# Mutating a nanobody against an Acidimicrobiia NIPSNAP protein

Target, a NIPSNAP domain-containing protein from an Acidimicrobiia bacterium: MNAQLRIYDIKPGMMEEFAAKVDEELLPIRLDHGFRRSGPWIVEESYQYVWIVHHDGQESFEEVDKRYYADPRRDEMSFNPMDYITRVDARMLTPIQ

Starting nanobody (both chains are numbered sequentially): QVQLQESGGGLVQAGGSLRLSCAASGGSISNLPMAWFRQAPGKAREFAAGISFDGGTTDYEDSVKGRFTISRDNAKNTMYLQMNSLKPEDTAVYYCAAGIPIPDTVPFWRNSEYYWGKGTQVTVSS

Structure prediction before any mutation:
């Protein structure tokens, strides 16, 4: 099972709006591609939005993620995440077995 | 916010070469990972080539490796794509993309949030 940890530094004052737009517009597209979300969480001390993106299917996370980012609905969203995010740290996670 | 403008597209015979340029304005690209994407008719937009903020790391889609070379000149706020040995299947609109800063220890990766250029058409005839 594939999971990716995502940590976003968010511009001051924009966390609530960012989180709302993700839930309303971005997350439904992810769900249509078979992703699931853990979180989100806020790291108050550093003003970071944290979540984990899961994909439980047989395809690799990279291939499904490629199709997600290519989905034209992402160009139709009312916002560009770049306007909220100043830095991204995204790491593939390996389960402990 | 950075704005991106591509140039250098056009019609070329198979086996030929083109060099695309992406000029940035409204902000510096010197701290940003950059990429070229392409979109063939009726297809999704797909990653072609990427380059780290300092040019030290590059990445290519398998179908273009050895034929395409991405480069950047941060002093000119410009990125380039040299395309050699062009094939009809390279026909697409090519988009310049400016990414989000990432940690130095994270490999450049193809799926990210971007500011997009308007695109330039490349047509490769048989």
């Amino acid at each position: 099972m594939n999971a990716q940890l995502r940590i976003y530094d968010i511009k001051p004052g924009m966390m609530e709006e960012f989180a709302a737009k993700v839930d309303e517009e971005l997350l439904p597209i992810r769900l249509d591609h078979g992703f699931r979300r853990s979180g989100p969480w806020i790291v108050e001390e550093s003003y970071q939005y944290v979540w984990i993106v899961h994909h439980d299917g047989q395809e690799s996370f990279e291939e499904v993620d490629k199709r997600y980012y290519a989905d034209p609905r992402r160009d139709e969203m009312s916002f560009n995440p770049m306007d909220y995010i100043t830095r991204v740290d995204a790491r593939m996670l390996t389960p402990i077995q | 916010q950075v704005q991106l403008q591509e140039s250098g597209g056009g019609l070329v015979q198979a086996g030929g070469s083109l060099r695309l340029s992406c000029a940035a304005s409204g902000g510096s690209i010197s701290n940003l990972p950059m990429a070229w994407f392409r979109q063939a008719p009726g297809k999704a937009r797909e990653f072609a080539a990427g380059i780290s903020f300092d040019g030290g790391t590059t990445d290519y889609e398998d179908s273009v490796k050895g034929r395409f070379t991405i480069s950047r000149d941060n002093a000119k706020n410009t990125m380039y794509l040299q395309m050699n040995s062009l094939k009809p299947e390279d026909t697409a609109v090519y988009y310049c993309a400016a990414g989000i800063p990432i940690p130095d220890t994270v490999p450049f990766w193809r799926n990210s949030e971007y500011y997009w250029g308007k695109g330039t058409q490349v047509t490769v005839s048989s």

All structures here are modelled, and their effects on binding are predicted rather than measured.

## P101A

The nanobody's Pro101, in CDR3, forms a backbone-to-backbone hydrogen bond with the target's Val88. What does P101A do?

Result: Computed binding goes down, and the candidate cannot be placed reliably. Alanine keeps the backbone carbonyl, so the loss may reflect proline's role in stiffening the loop.

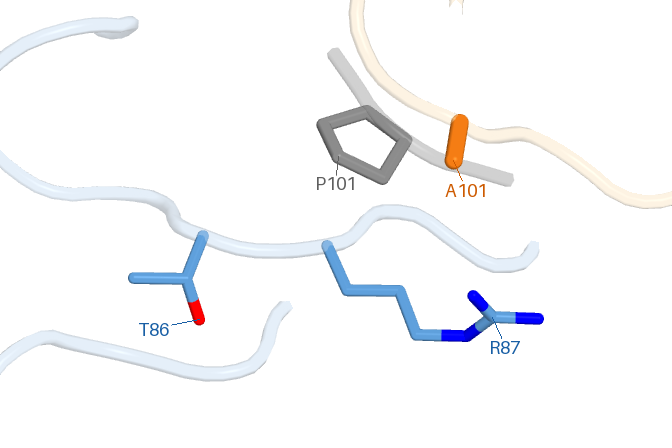
P101A near target Thr86 and Arg87, with the old side chain gray, the new one orange and target residues blue. In every panel, a dashed line is a polar contact in that particular model; the discussion ignores those that don't recur across predictions.

## I100L

Ile100 of CDR3 rests against the target's Met82, Ile85, Arg87 and Val88. How does I100L compare?

Result: The mutation is expected to enhance affinity, and this candidate becomes the parent. Leucine touches Thr86 in place of Arg87 and keeps the other contacts. Branching farther from the backbone may suit this largely hydrophobic patch.

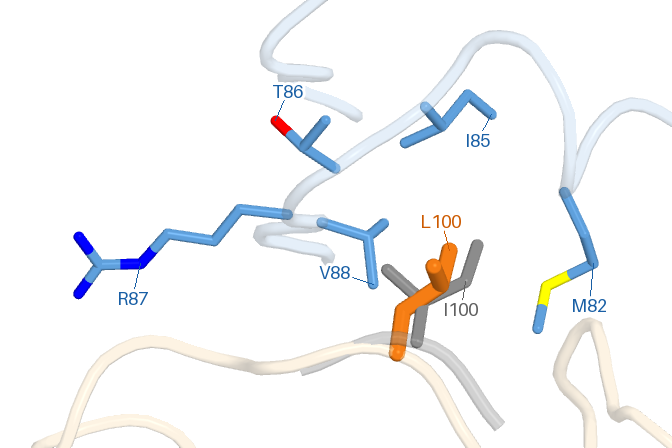
I100L with target Met82, Ile85, Thr86, Arg87 and Val88.

## D104G, F108E and N111R

In CDR3, Asp104 and Phe108 have no stable target contacts, while Asn111 hydrogen-bonds to the backbone of target Glu62 and touches Asp65, Lys66 and Tyr69. What follows from combining D104G, F108E and N111R?

Result: Computed binding goes down sharply, and the pose becomes uncertain. Added flexibility or altered charge could unsettle the loop, but no single mutation can be blamed.

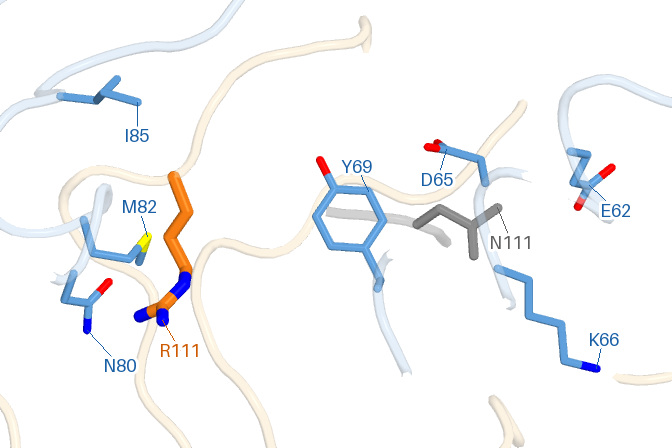
N111R laid onto the parent's pose, near target Glu62, Asp65, Lys66 and Tyr69.

## P107D

Pro107 of CDR3 makes no lasting contact with the target. Does P107D matter?

Result: It is expected to reduce affinity. Aspartate finds no partner, and the nanobody's Pro103 loses contact with target Arg87. In this parent, the loop seems to give up rigidity for nothing in return.

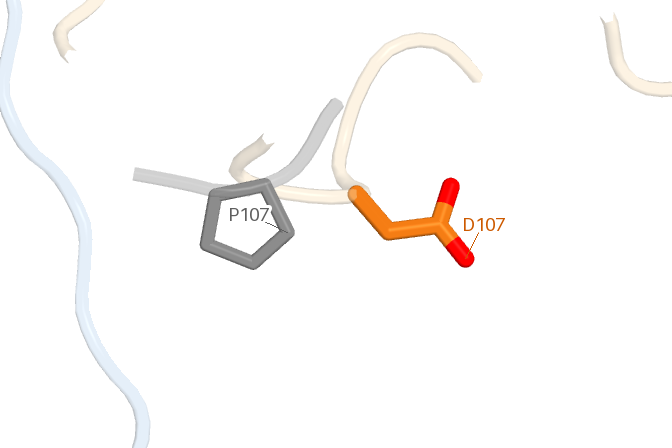
P107D, with no target residue close enough to draw.

## V106K

Val106 of CDR3 only grazes the target's Asp89, Ala90 and Arg91. What happens with V106K?

Result: Computed binding is essentially unchanged, and the parent stays. Lysine hydrogen-bonds to the Ala90 backbone, but losing the contact between nanobody Pro103 and target Arg87 may offset that gain.

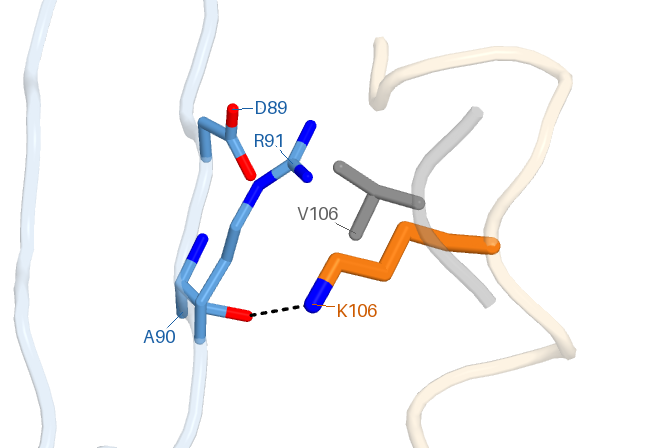
V106K with target Asp89, Ala90 and Arg91.

## P103T

Pro103 of CDR3 lies against Arg87 and Asp89 on a target strand. How does P103T fare?

Result: Computed binding goes down. Threonine merely brushes Val88 and Asp89, suggesting that the compact proline ring holds the loop closer to the strand.

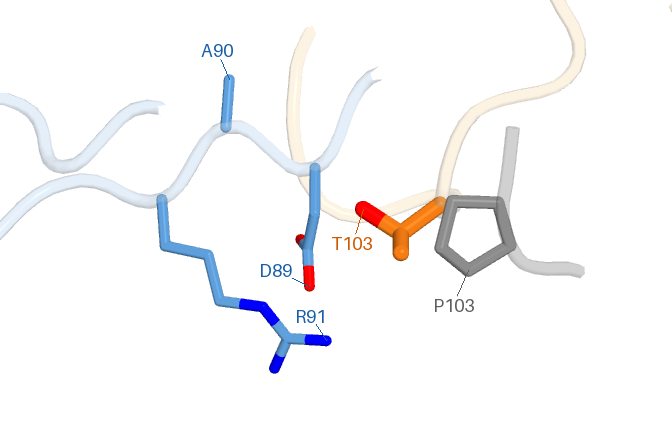
P103T near target Asp89, Ala90 and Arg91, with the old binder laid onto the new pose.

## Y115L

Tyr115 of CDR3 leans on the target's Met82 and hydrogen-bonds to its backbone. What is the effect of Y115L?

Result: The mutation is expected to reduce affinity greatly, and no dependable pose emerges. Leucine is hydrophobic but lacks the broad ring and hydroxyl that probably anchor this end of the loop.

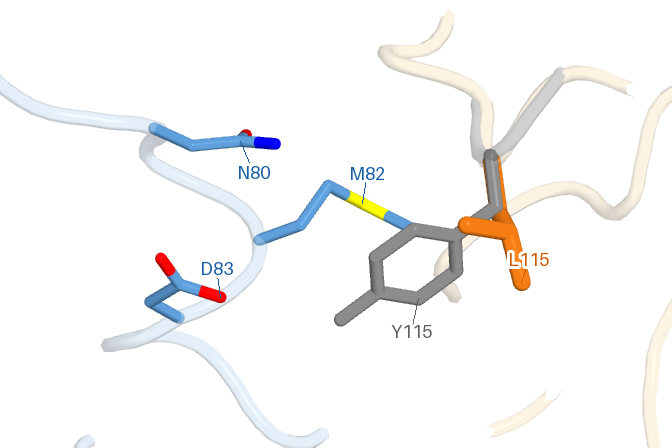
Y115L laid onto the parent's pose, near target Asn80, Met82 and Asp83.

## I102M

Ile102 of CDR3 touches the target's Val88. What does I102M change?

Result: Predicted affinity stays about level, so the parent is retained. Methionine also touches Val88, and either hydrophobic side chain appears adequate.

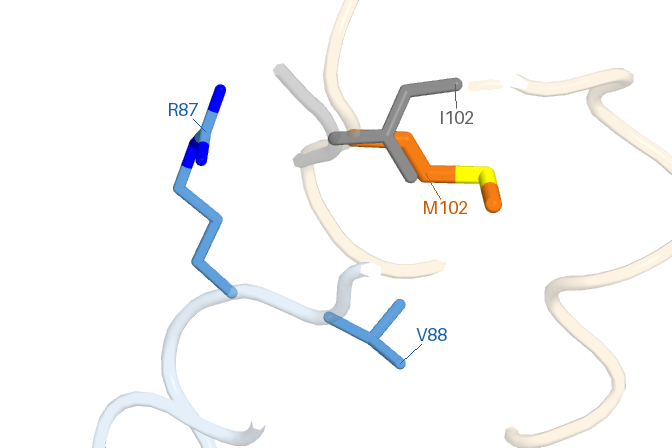
I102M with target Arg87 and Val88.

## P33I

Pro33, in CDR1, has no persistent contact with the target. What comes of P33I?

Result: Computed binding goes up substantially, making this candidate the parent. Ile33 has no stable target contact either. Elsewhere, nanobody Arg110 meets target Lys66 despite their like charges, while the Pro101 hydrogen bond to Val88 and the Pro103 contact with Arg87 disappear. These contacts do not explain the gain, which may come from an indirect effect on how CDR3 sits.

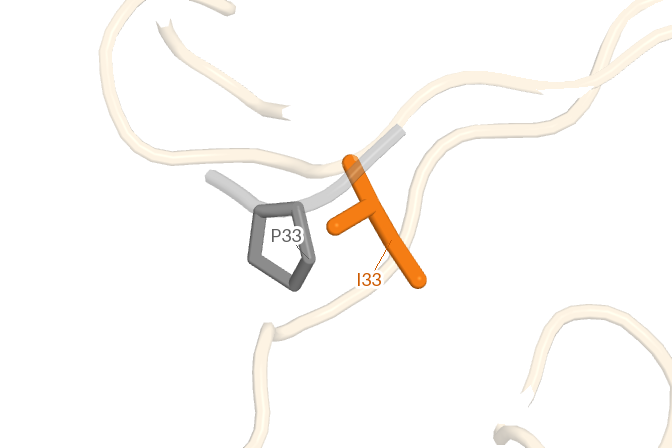
P33I, with no target residue within drawing range.

## N111R, S112N and E113D

In CDR3, Asn111 now hydrogen-bonds to target Asp65 and touches Tyr69, which Ser112 skims. Glu113 forms a salt bridge with target Arg74 and contacts Pro81 and Met82. How do N111R, S112N and E113D perform together?

Result: The set is expected to enhance affinity, and all three carry forward. Arg111 stretches along the target's Glu62, Asp65, Lys66 and Tyr69, forming a salt bridge with Asp65. Asn112 lightly touches Tyr69 and Arg74, and Asp113 preserves the glutamate's contacts. The new charge pair is a plausible contributor, though this candidate does not isolate it.

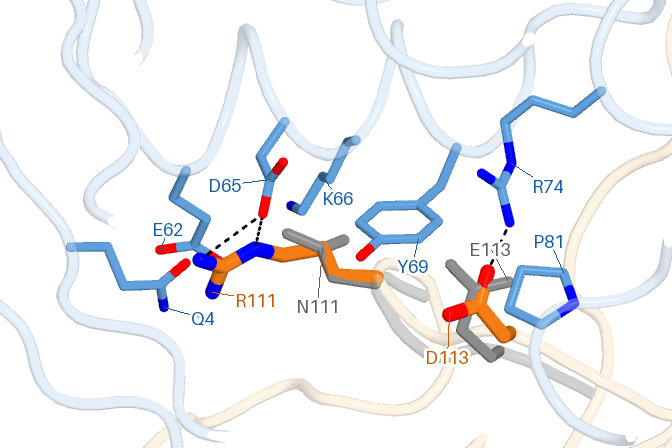
N111R and E113D with target residues including Glu62, Asp65, Lys66, Tyr69, Arg74 and Pro81.

## P107D in the current parent

Pro107 still has no stable target contact. What does P107D do in this background?

Result: Computed binding goes up, and the candidate becomes the parent. Asp107 forms a salt bridge with target Lys66, the like-charge encounter between Arg110 and Lys66 eases, and nanobody Thr105 gains a hydrogen bond to target Gln4. The intervening mutations have probably brought Lys66 within reach, so a mutation that failed earlier now finds a partner.

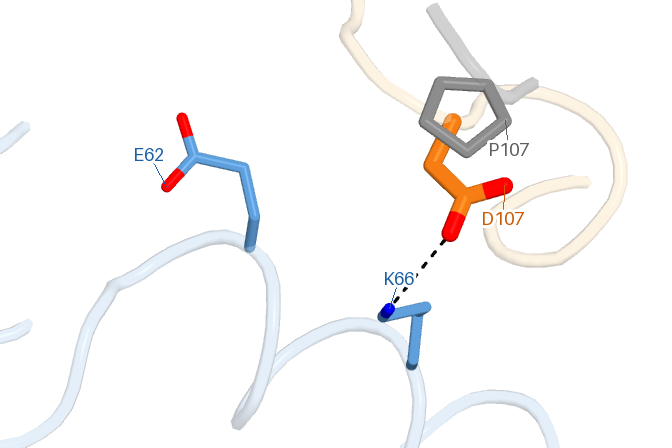
P107D with target Glu62 and Lys66.

## D104G, V106P and N112T

The nanobody's Asp104 now touches target Arg91 and hydrogen-bonds to the Met92 backbone. Val106 contacts target Glu62, and Asn112 grazes Tyr69 and Arg74. What about D104G, V106P and N112T together?

Result: The combination is expected to reduce affinity. Gly104 loses the aspartate's contacts, while Pro106 only skims Glu62 and Thr112 only skims Tyr69. Leu100, Pro103 and Thr105 lose their respective contacts with target Arg87, Asp89 and Gln4. The loop appears to loosen, but the cause cannot be assigned to one mutation.

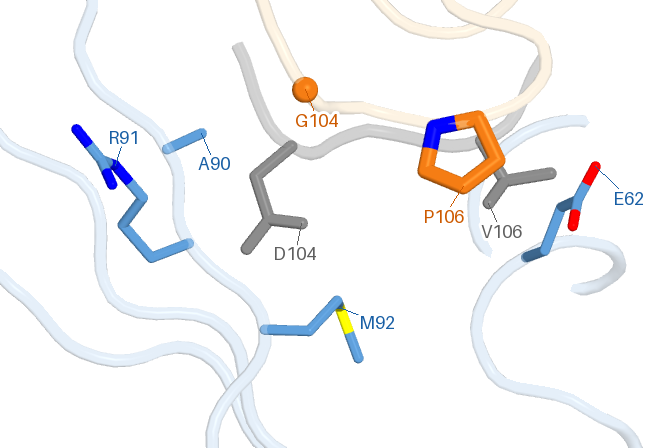
D104G and V106P with target Glu62, Ala90, Arg91 and Met92.

## P103W

In this parent, Pro103 sits against the target's Asp89. How does P103W play out?

Result: Computed binding goes down. Tryptophan makes no lasting contact, and nanobody Asp104 loses its hydrogen bond to Met92. As with threonine, the likely problem is the loss of proline's shape, which extra bulk does not replace.

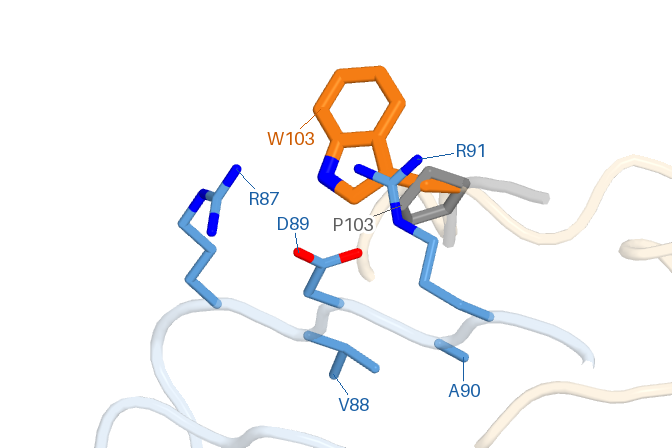
P103W beside the target strand from Arg87 to Arg91.

## D107L

Asp107 lies against the target's Lys66 in a salt bridge. What does D107L bring?

Result: It is expected to reduce affinity severely. Leucine has no stable target contact. Nanobody Ile102 gains contact with target Ala90, and Asp104 trades its Met92 hydrogen bond for a salt bridge with Arg91, but these evidently fall short. Negative charge seems important at 107 once Lys66 is in range.

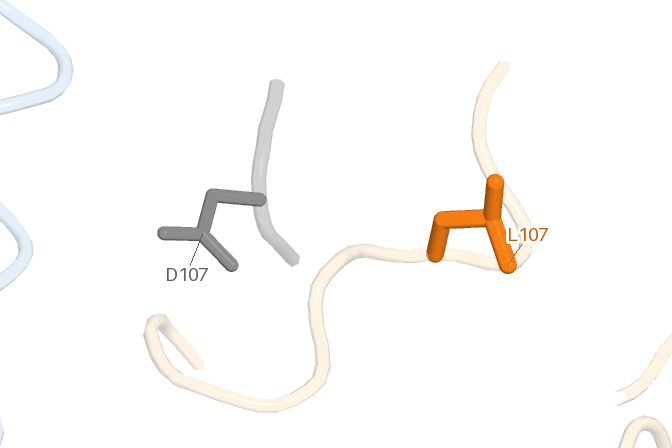
D107L with the old binder laid onto the new pose and no target residue close enough to draw.

## D104E, D107R and Y115V

Asp104 contacts target Arg91 and Met92, Asp107 pairs with Lys66, and Tyr115 rests on Met82 while hydrogen-bonding to its backbone and to Asp83. What happens under D104E, D107R and Y115V?

Result: Computed binding goes down steeply, and the pose shifts. Glu104 touches Glu62 instead, Arg107 finds no partner, and Val115 touches Met82 without hydrogen bonds. Nanobody Leu32 reaches Met82 and Arg110 reaches Asp71 and Pro72, but framework Arg45 loses its salt bridge with Asp75, and Leu100 leaves Thr86 and Arg87. The loss agrees with D107L and Y115L, although each mutation's share is unknown.

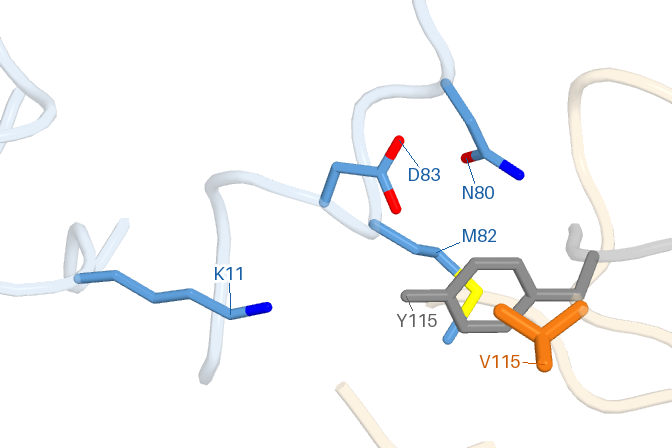
Y115V with target Lys11, Asn80, Met82 and Asp83.

## R111N

Arg111 spans the target's Glu62, Asp65, Lys66 and Tyr69, with a salt bridge to Asp65. What does the reversion R111N do?

Result: The mutation is expected to reduce affinity. Asparagine stays against the helix and hydrogen-bonds to the Glu62 and Lys66 backbones, but cannot form the salt bridge. Nanobody Asp107 also loses close packing with Lys66 and gains contact with Glu62, while Asp104 settles against Met92. This single change supports arginine's value here, probably through its charge and reach.

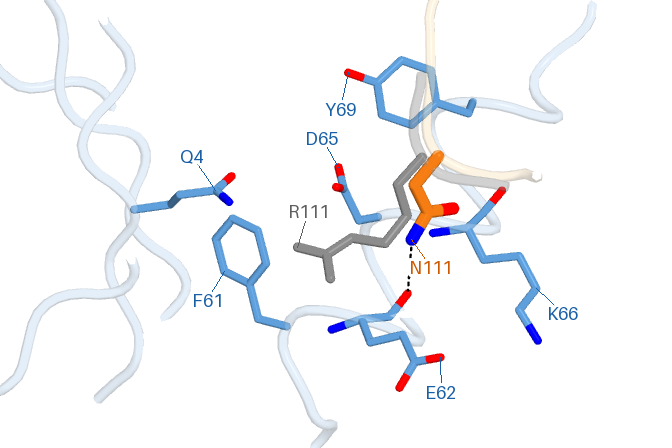
R111N with target residues including Glu62, Asp65, Lys66 and Tyr69.

## Y114M

Tyr114 of CDR3 hydrogen-bonds through its backbone to the target's Asn80. Does Y114M make a difference?

Result: Computed binding goes down. The Asn80 bond survives, but Asp104 and Thr105 lose their hydrogen bonds to target Met92 and Gln4. The tyrosine ring may help support the loop's shape.

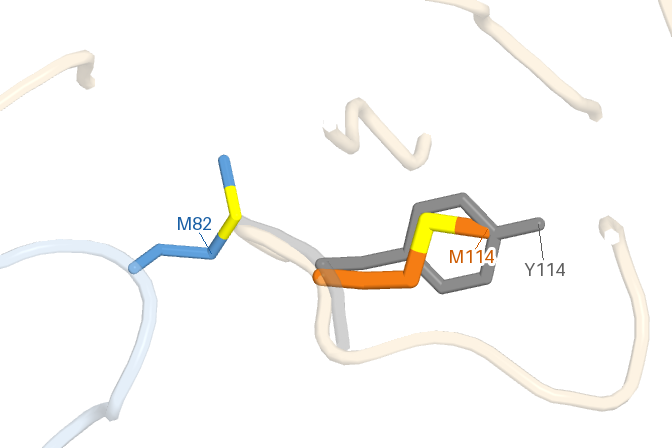
Y114M near target Met82.

## The best design and what the target wants

The best design carries P33I, I100L, P107D, N111R, S112N and E113D. Its interface is modelled with confidence, and its computed binding is far above that of the start.

Final sequence: QVQLQESGGGLVQAGGSLRLSCAASGGSISNLIMAWFRQAPGKAREFAAGISFDGGTTDYEDSVKGRFTISRDNAKNTMYLQMNSLKPEDTAVYYCAAGLPIPDTVDFWRRNDYYWGKGTQVTVSS

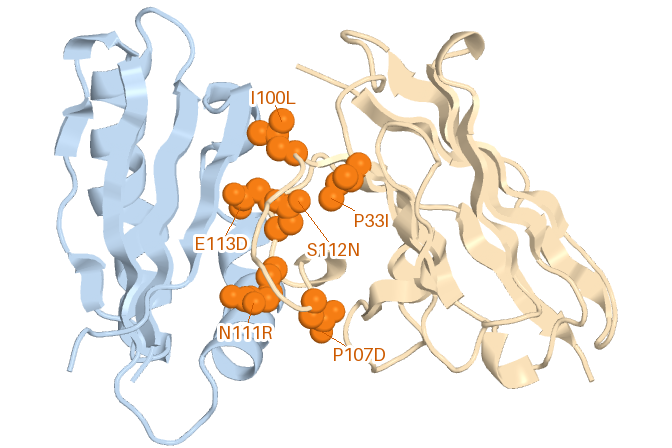
The final complex, with the target pale blue, the nanobody pale orange and side chains that differ from the start as orange spheres.

The predictions favor an interface carried by CDR3. Leucine at 100 covers the target's Met82 and Ile85 through Val88, and either isoleucine or methionine at 102 suits Val88. Tyrosine at 115 supplies a ring against Met82 and hydrogen bonds to its backbone and Asp83.

On the target's helices, they favor complementary charges: Arg111 for Asp65, and Asp107 for Lys66 provided the loop can reach it. An acidic residue at 113 pairs with Arg74 and framework Arg45 with Asp75, though neither pairing is tested alone. Ile33, Pro103 and Tyr114 appear to help through loop shape.

The modelled results argue against alanine at 101, threonine or tryptophan at 103, methionine at 114, aliphatic replacements at 115, and removing the charges at 107 or 111 once they are paired.